Editing a minibinder against a prevent-host-death protein

One glutamate stands out on the target, a prevent-host-death protein from an Acidimicrobiaceae bacterium: it sits on a helix and meets three basic side chains of the starting, 66-residue binder. Nothing here was measured; all structures and outcomes are computed predictions.

Target: MMQYLSYTDTRSHLREVLDTAEAGLPIGIRRHDTLVSLVESGRLREILMDSRRLRRPEAVVEAGGWSVFLPGTPVAADGADLAEAVDEFVAALREYAEDWQARLRFAPNHQQHWPLVQLVSLASDADLAEWTRGSGP

Starting binder: MKKFSKKELRALARRANKEEIELIAEYYEKAGLLPMAKKVKEDLKKTSYYELSKEEVERLKKIIKE

Predicted complex (target, then binder):
Amino acid sequence: MMQYLSYTDTRSHLREVLDTAEAGLPIGIRRHDTLVSLVESGRLREILMDSRRLRRPEAVVEAGGWSVFLPGTPVAADGADLAEAVDEFVAALREYAEDWQARLRFAPNHQQHWPLVQLVSLASDADLAEWTRGSGP
Amino acid sequence: MKKFSKKELRALARRANKEEIELIAEYYEKAGLLPMAKKVKEDLKKTSYYELSKEEVERLKKIIKE
């Protein structure tokens, strides 16, 4: 069973809390009516990249060029060849995540995309490109 | 026949209302990017917090006609 520390207890034992999270052990914080779990960022990124809540990007070629898109999300981009389309798609992921954090998270049809935004925030451009091509984490 | 960068066009698609989305889909169709056109049209039920400017709409219309 997971234990949730108070804000005060967390502050007093911060090193131990961070060590626990880094080790991959369950650790959390209670803030008023909110329970917060701490997860080391690399582990969270790996979980999200392998998550069934995120579909795999798909690529299609047509007369006008390549299109790369993420099914079930509004994120898509195009390029003259696959490499350009992948680079444009990574840029589109960054653009969407930024707009989501600023504005779209308040729209009902965008709220469910928080896992994608988390992944984009945790991953490098290289990680996202590899994820898009299907060869990365 | 390029009037918008790819980044600009994606930004327009995220802000456009239902009527403006049809213009963006037509832009992609004319460019031979049918999967992109299909994708933006599938998002027609989304709620937008803002609209495109009059200048942006007129720019889209001009590009589509060219």

That glutamate is Glu95, flanked by the target's Glu88 and Asp99, with strands and loops completing the site. Each step edits the incumbent, the best design so far, and is judged against it. Edited residues are always the binder's, and the partners they touch are the target's.

Q: In the binder's first helix, Arg10 forms salt bridges with Glu88 and Glu95. Met36, in its third helix, lies against Ser67, Ala76, Ala77 and Asp78, and loop residue Tyr49 hydrogen-bonds to the backbone of Phe106 and Ala107. Any binding penalty from R10K/M36V/Y49L?

A: Yes, a large predicted penalty. No reliable pose emerges, and the blame cannot be divided among the edits.

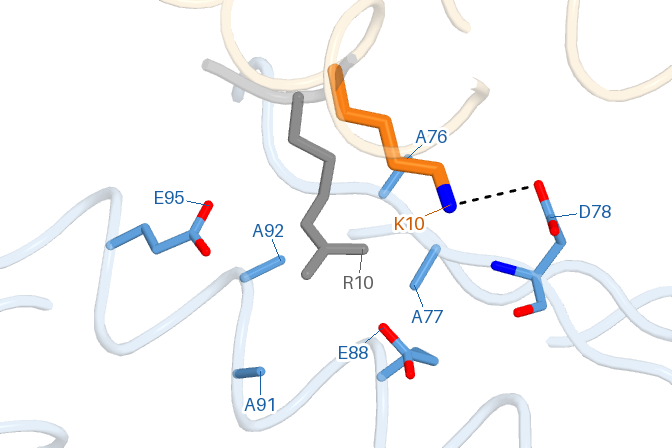
R10K near Glu88 and Glu95, with the old side chain gray, the new one orange and target residues blue. Each close-up shows one of several predicted models, with close polar atoms joined by dashes; the text follows the consensus of the predictions, so the two can differ.

Q: Lys39, in the third helix, hydrogen-bonds to the backbone of Leu70 and Thr73 and touches Pro74. Is K39R likely to strengthen binding?

A: Yes, likely, and it becomes the incumbent. Arg39 pairs with Glu62 and rests on Phe69 and Ala76. The new salt bridge may outweigh the contacts lost.

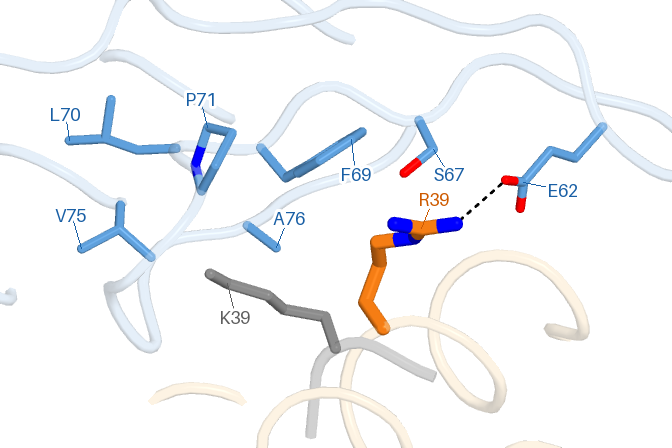
K39R with Glu62, Phe69 and Ala76.

Q: In the first helix, Ala13 has no steady partner and Arg15 lies near the like-charged Arg103. Asp43, in the third, grazes Thr73 and Pro74. Evaluate A13L/R15Y/D43N: better binder, worse binder, or equivalent?

A: Better, as modelled, and all three edits are kept. Tyr15 hydrogen-bonds to Asp99 and lies against Arg103 and Leu104, while Leu13 and Asn43 make only light contact. Relief of charge repulsion is a plausible contributor, though no edit is isolated.

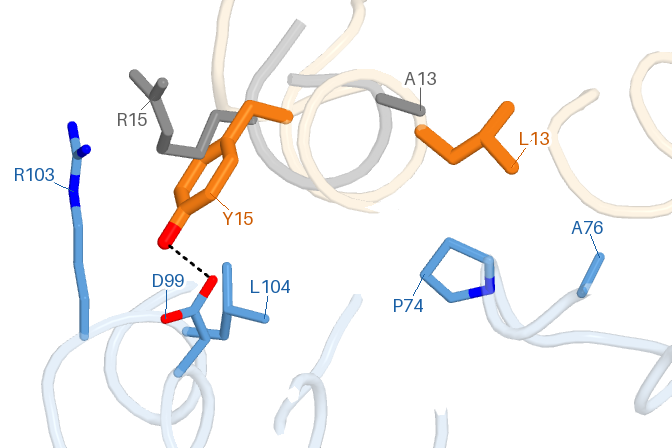
R15Y and A13L with Pro74, Ala76, Asp99, Arg103 and Leu104.

Q: In this incumbent, Arg39 rests on Phe69 but no longer pairs with Glu62. May I ask whether R39K is bad news for binding?

A: No, the prediction is good news, and lysine is carried forward. It keeps Phe69 and finds a salt bridge with Glu58, while the backbone of binder Leu34 gains a hydrogen bond to Glu62. Since each direction of this swap has helped, the preference probably depends on the surrounding residues.

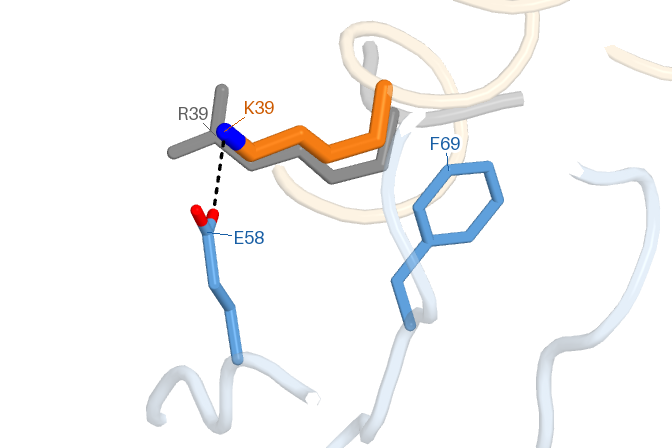
R39K with Glu58 and Phe69.

Q: Lys7, in the first helix, touches Glu95, Arg10 bridges Glu88 and Glu95, and Leu34 bonds to Glu62 through its backbone. Does K7R/R10L/L34F hurt or help binding?

A: It is predicted to hurt badly, leaving no trustworthy pose. Leucine cannot replace Arg10's salt bridges, a possible cause among three changes.

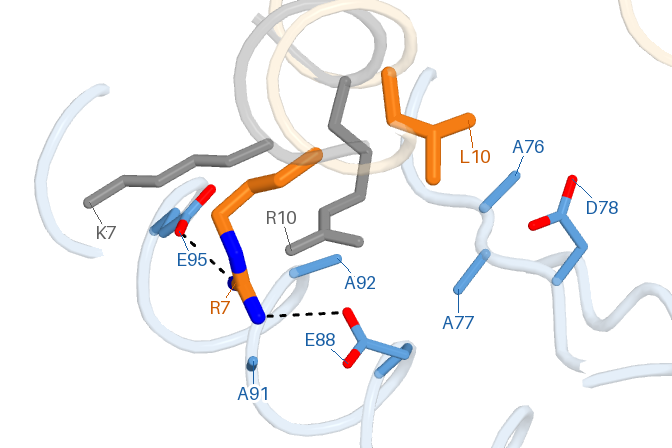
R10L and K7R with Glu88, Ala92 and Glu95.

Q: Arg10 holds its glutamates, Leu13 brushes Pro74 and Ala76, and loop residue Leu33 lies against Glu62 and Asp78. Gain, loss or no change from R10K/L13F/L33H?

A: A large computed loss. The complex is too uncertain to show which edit is responsible.

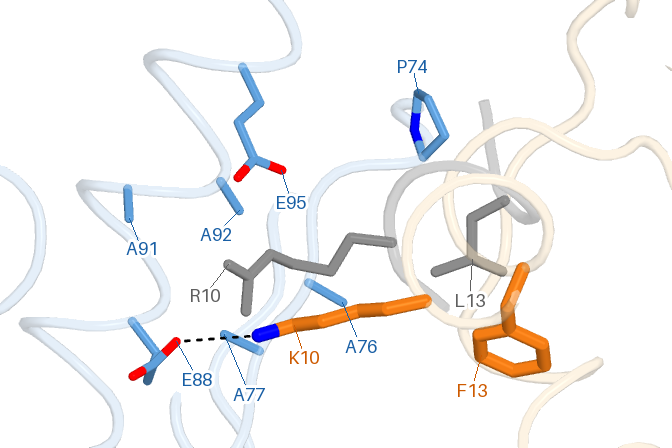
R10K and L13F with Pro74, Ala76, Glu88 and Glu95.

Q: One turn along from Arg10, Arg14 pairs with Glu95 and Asp99 and touches Pro74, Tyr96 and Leu104. Tyr15 hydrogen-bonds to Asp99. Any penalty from R10K/R14A/Y15F?

A: Yes, a heavy one is predicted, with no dependable pose. Alanine removes a charge and phenylalanine a hydroxyl, so the hold on the acidic helix may weaken at several points together.

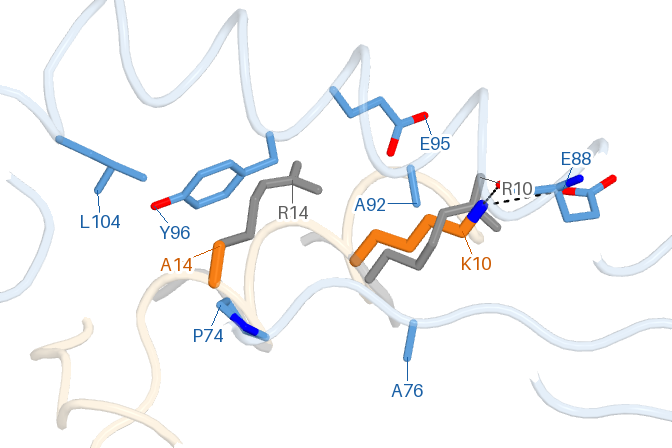
R14A and R10K with Glu88, Glu95, Tyr96 and Leu104.

Q: Loop residue Lys46 grazes Gly72. Glu51, also in a loop, and Lys65, in the fourth helix, have no steady partners. Is K46Q/E51S/K65E likely to strengthen binding?

A: Yes, likely, and this is the new incumbent. Gln46 just reaches Asn109 and the other two still make no lasting contact, so the contacts do not explain the gain.

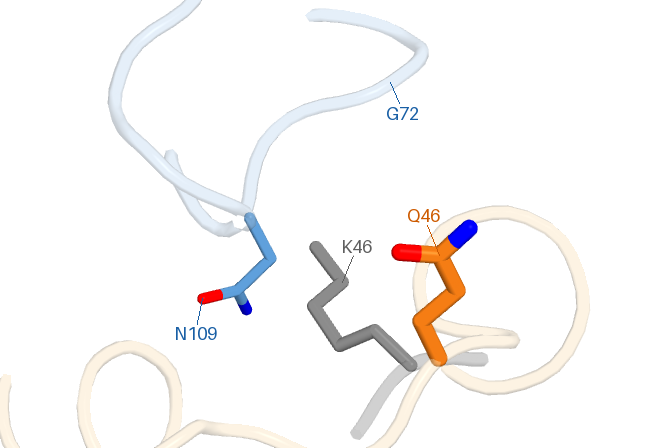
K46Q with Gly72 and Asn109.

Q: Lys7 lies against Glu95. Does K7E make a better, worse or equivalent binder?

A: A worse one, by prediction. Glu7 still touches Glu95, but now puts negative charge beside negative charge, and that repulsion probably accounts for the decline.

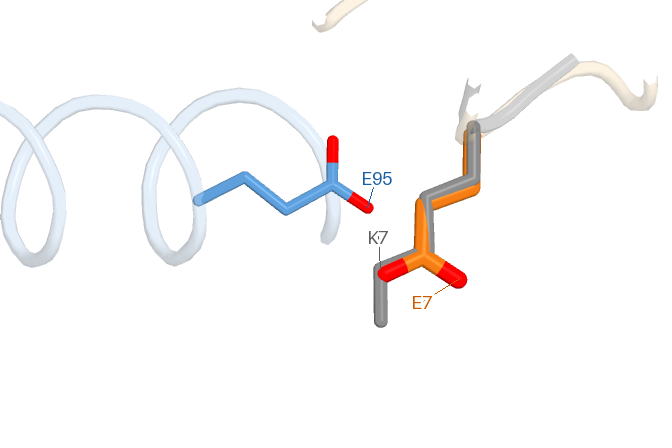
K7E with Glu95.

Q: Lys6, in the first helix, pairs with Asp78 and Glu84, Arg10 pairs with Glu88 and Glu95, and loop residue Leu44 rests on Pro74. Would K6G/R10M/L44F be bad news for binding?

A: Yes, very bad news in the model, which finds no credible pose. Removing two positive charges from an acidic patch is a likely reason, though Phe44 may contribute.

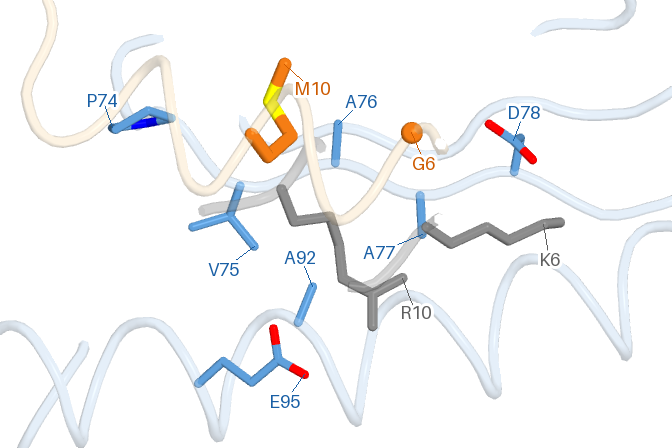
R10M and K6G with Ala76, Asp78 and Glu95.

Q: Lys7 touches Glu95, and Asn43 touches Pro71. Met36 covers Ser67, Ala76 and Ala77, with its backbone bonded to Glu62. Does K7R/M36R/N43S hurt or help?

A: It hurts predicted binding greatly. Arg7 gains a salt bridge with Glu95, but Arg36 loses Ser67 and Ala77, and Ser43 loses Pro71. A charged side chain may suit the alanine patch poorly; evidently an extra salt bridge is no guarantee of improvement.

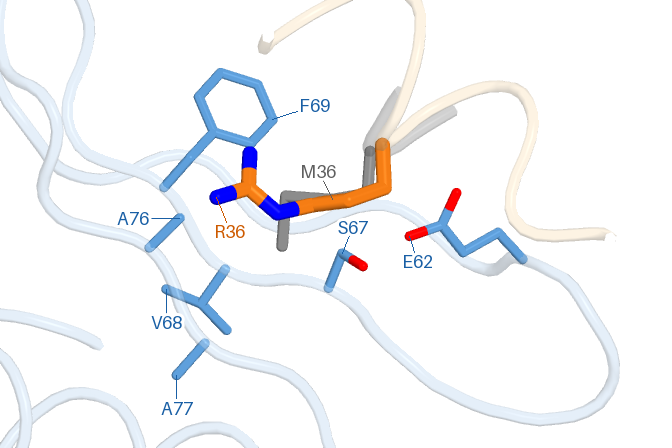
M36R with Glu62, Ser67, Ala76 and Ala77.

Q: Tyr49 now lies against Ala107 and Pro108. Gain, loss or no change from Y49F?

A: Essentially no predicted change, so tyrosine stays. Phe49 keeps both contacts, suggesting that the hydroxyl adds little here.

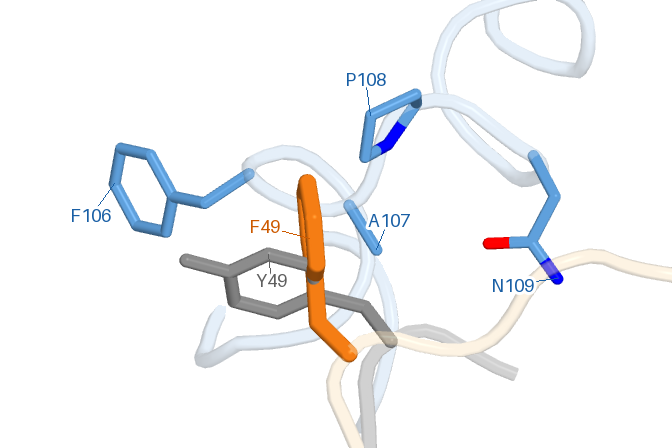
Y49F with Ala107 and Pro108.

Q: Arg10 spans Glu88 and Glu95, and Leu44 rests on Pro74. Loop residue Tyr50 hydrogen-bonds to the backbone of Arg103 and touches Leu104 and Ala107. Any penalty from R10K/L44M/Y50F?

A: Yes, a large one is expected. Lys10 keeps Glu88 but loses Glu95, Met44 leaves Pro74, and Phe50 loses its hydrogen bond and Ala107. The backbone bonds to Glu62 also disappear. Lysine may be unable to span both glutamates as arginine's broad guanidinium group does, but the losses are entangled.

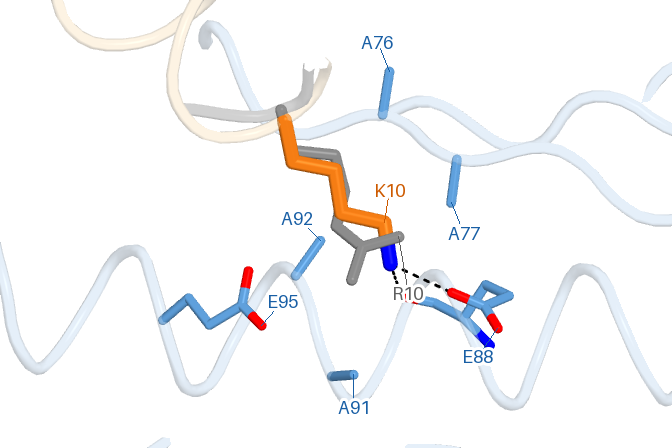
R10K with Glu88, Ala92 and Glu95.

Q: Besides its two salt bridges, Arg10 touches Ala92. Is R10M alone likely to strengthen binding?

A: No, it probably weakens it greatly. Met10 moves to Pro74, Val75 and Ala76, the pose shifts, and binder Tyr15 loses its bond to Asp99. This single edit suggests that Arg10's salt bridges position the whole binder, which fits the poor showing of every other design that replaced it.

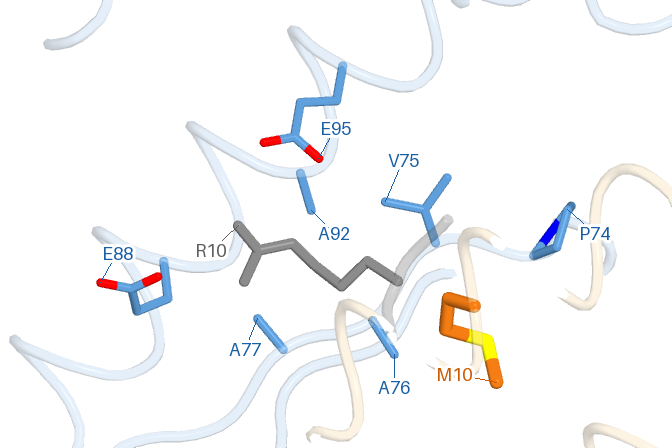
R10M with Pro74, Val75, Ala76, Glu88 and Glu95.

Q: Glu65 has no steady partner on the target. Is E65K better, worse or equivalent?

A: About equivalent in the prediction, so glutamate stays. Lys65 finds no partner either. The earlier gain from K46Q/E51S/K65E therefore probably owes more to the other two edits.

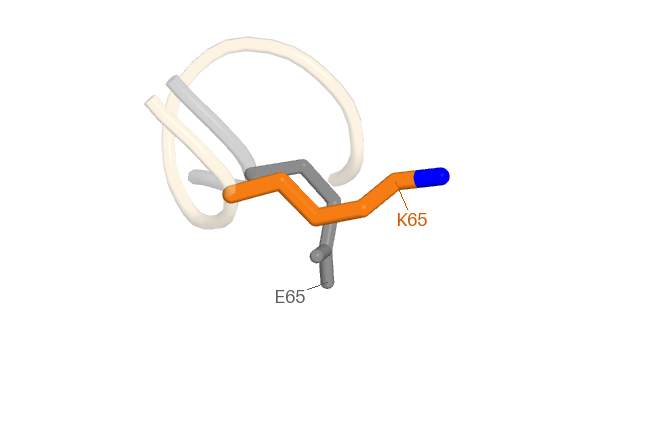
E65K, with no target residue close enough to be drawn.

Q: Leu13 lightly touches Pro74 and Ala76. May I ask whether L13Q is bad news for binding?

A: Yes, predicted binding is worse. Gln13 grazes only Pro74, and binder residues 33, 34 and 36 lose contacts with Glu62. A nonpolar side chain here may help seat the binder despite touching so little.

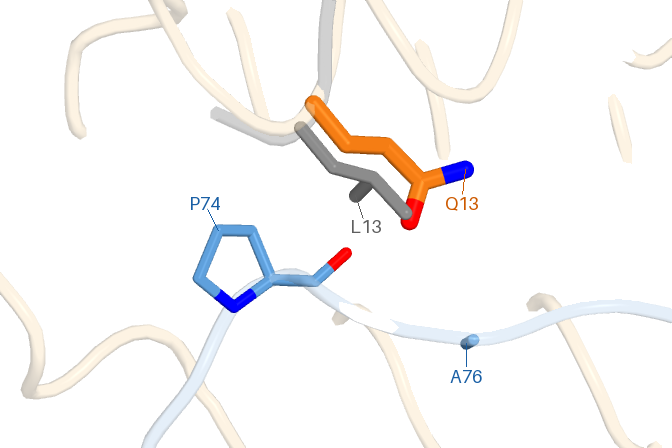
L13Q with Pro74 and Ala76.

Q: Met36 covers Ser67, Ala76 and Ala77, Leu44 rests on Pro74, and Gln46 brushes Asn109. Does M36E/L44F/Q46L hurt or help?

A: It hurts severely in the model, and no convincing pose remains. Glutamate would bring charge to the alanine patch, near acidic Glu62 and Asp78, but the other edits could also be responsible.

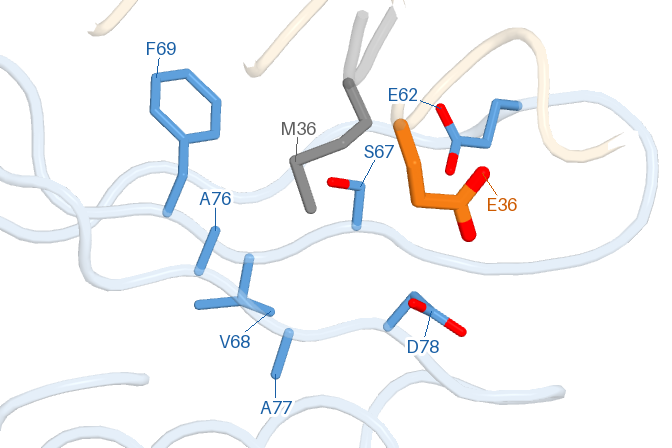
M36E with Glu62, Ser67, Ala76, Ala77 and Asp78.

The best design overall carries A13L/R15Y/D43N/K46Q/E51S/K65E, with position 39 back at lysine. It is predicted to bind far better than the start, with a confidently modelled interface.

Final binder: MKKFSKKELRALLRYANKEEIELIAEYYEKAGLLPMAKKVKENLKQTSYYSLSKEEVERLKKIIEE

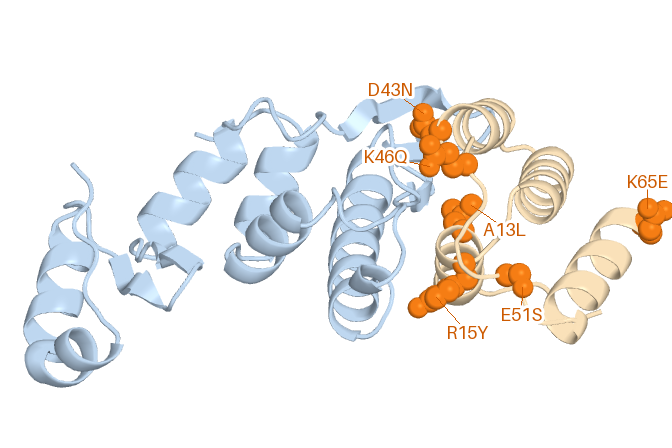
The final complex, with the target pale blue, the binder pale orange and side chains that differ from the start as orange spheres.

The predictions favor a positively charged first helix facing the target's acidic residues. Binder Arg10, between Glu88 and Glu95, has the strongest support. Lys6 and Arg14 add salt bridges, although neither was edited alone. Beside them, the favored design has nonpolar leucine at 13 and tyrosine at 15, where the target offers Asp99 and Arg103.

Across the strands, the predictions favor Met36 on the alanine patch, backbone hydrogen bonds to Glu62, and a basic residue at 39, finally lysine paired with Glu58. In the binder's loop, Leu44 covers Pro74, either aromatic residue tried serves at 49, and Tyr50 bonds to the backbone of Arg103. They disfavor replacing Arg10, an acid at 7 and polar glutamine at 13, and, on evidence from combined edits only, a charge at 36.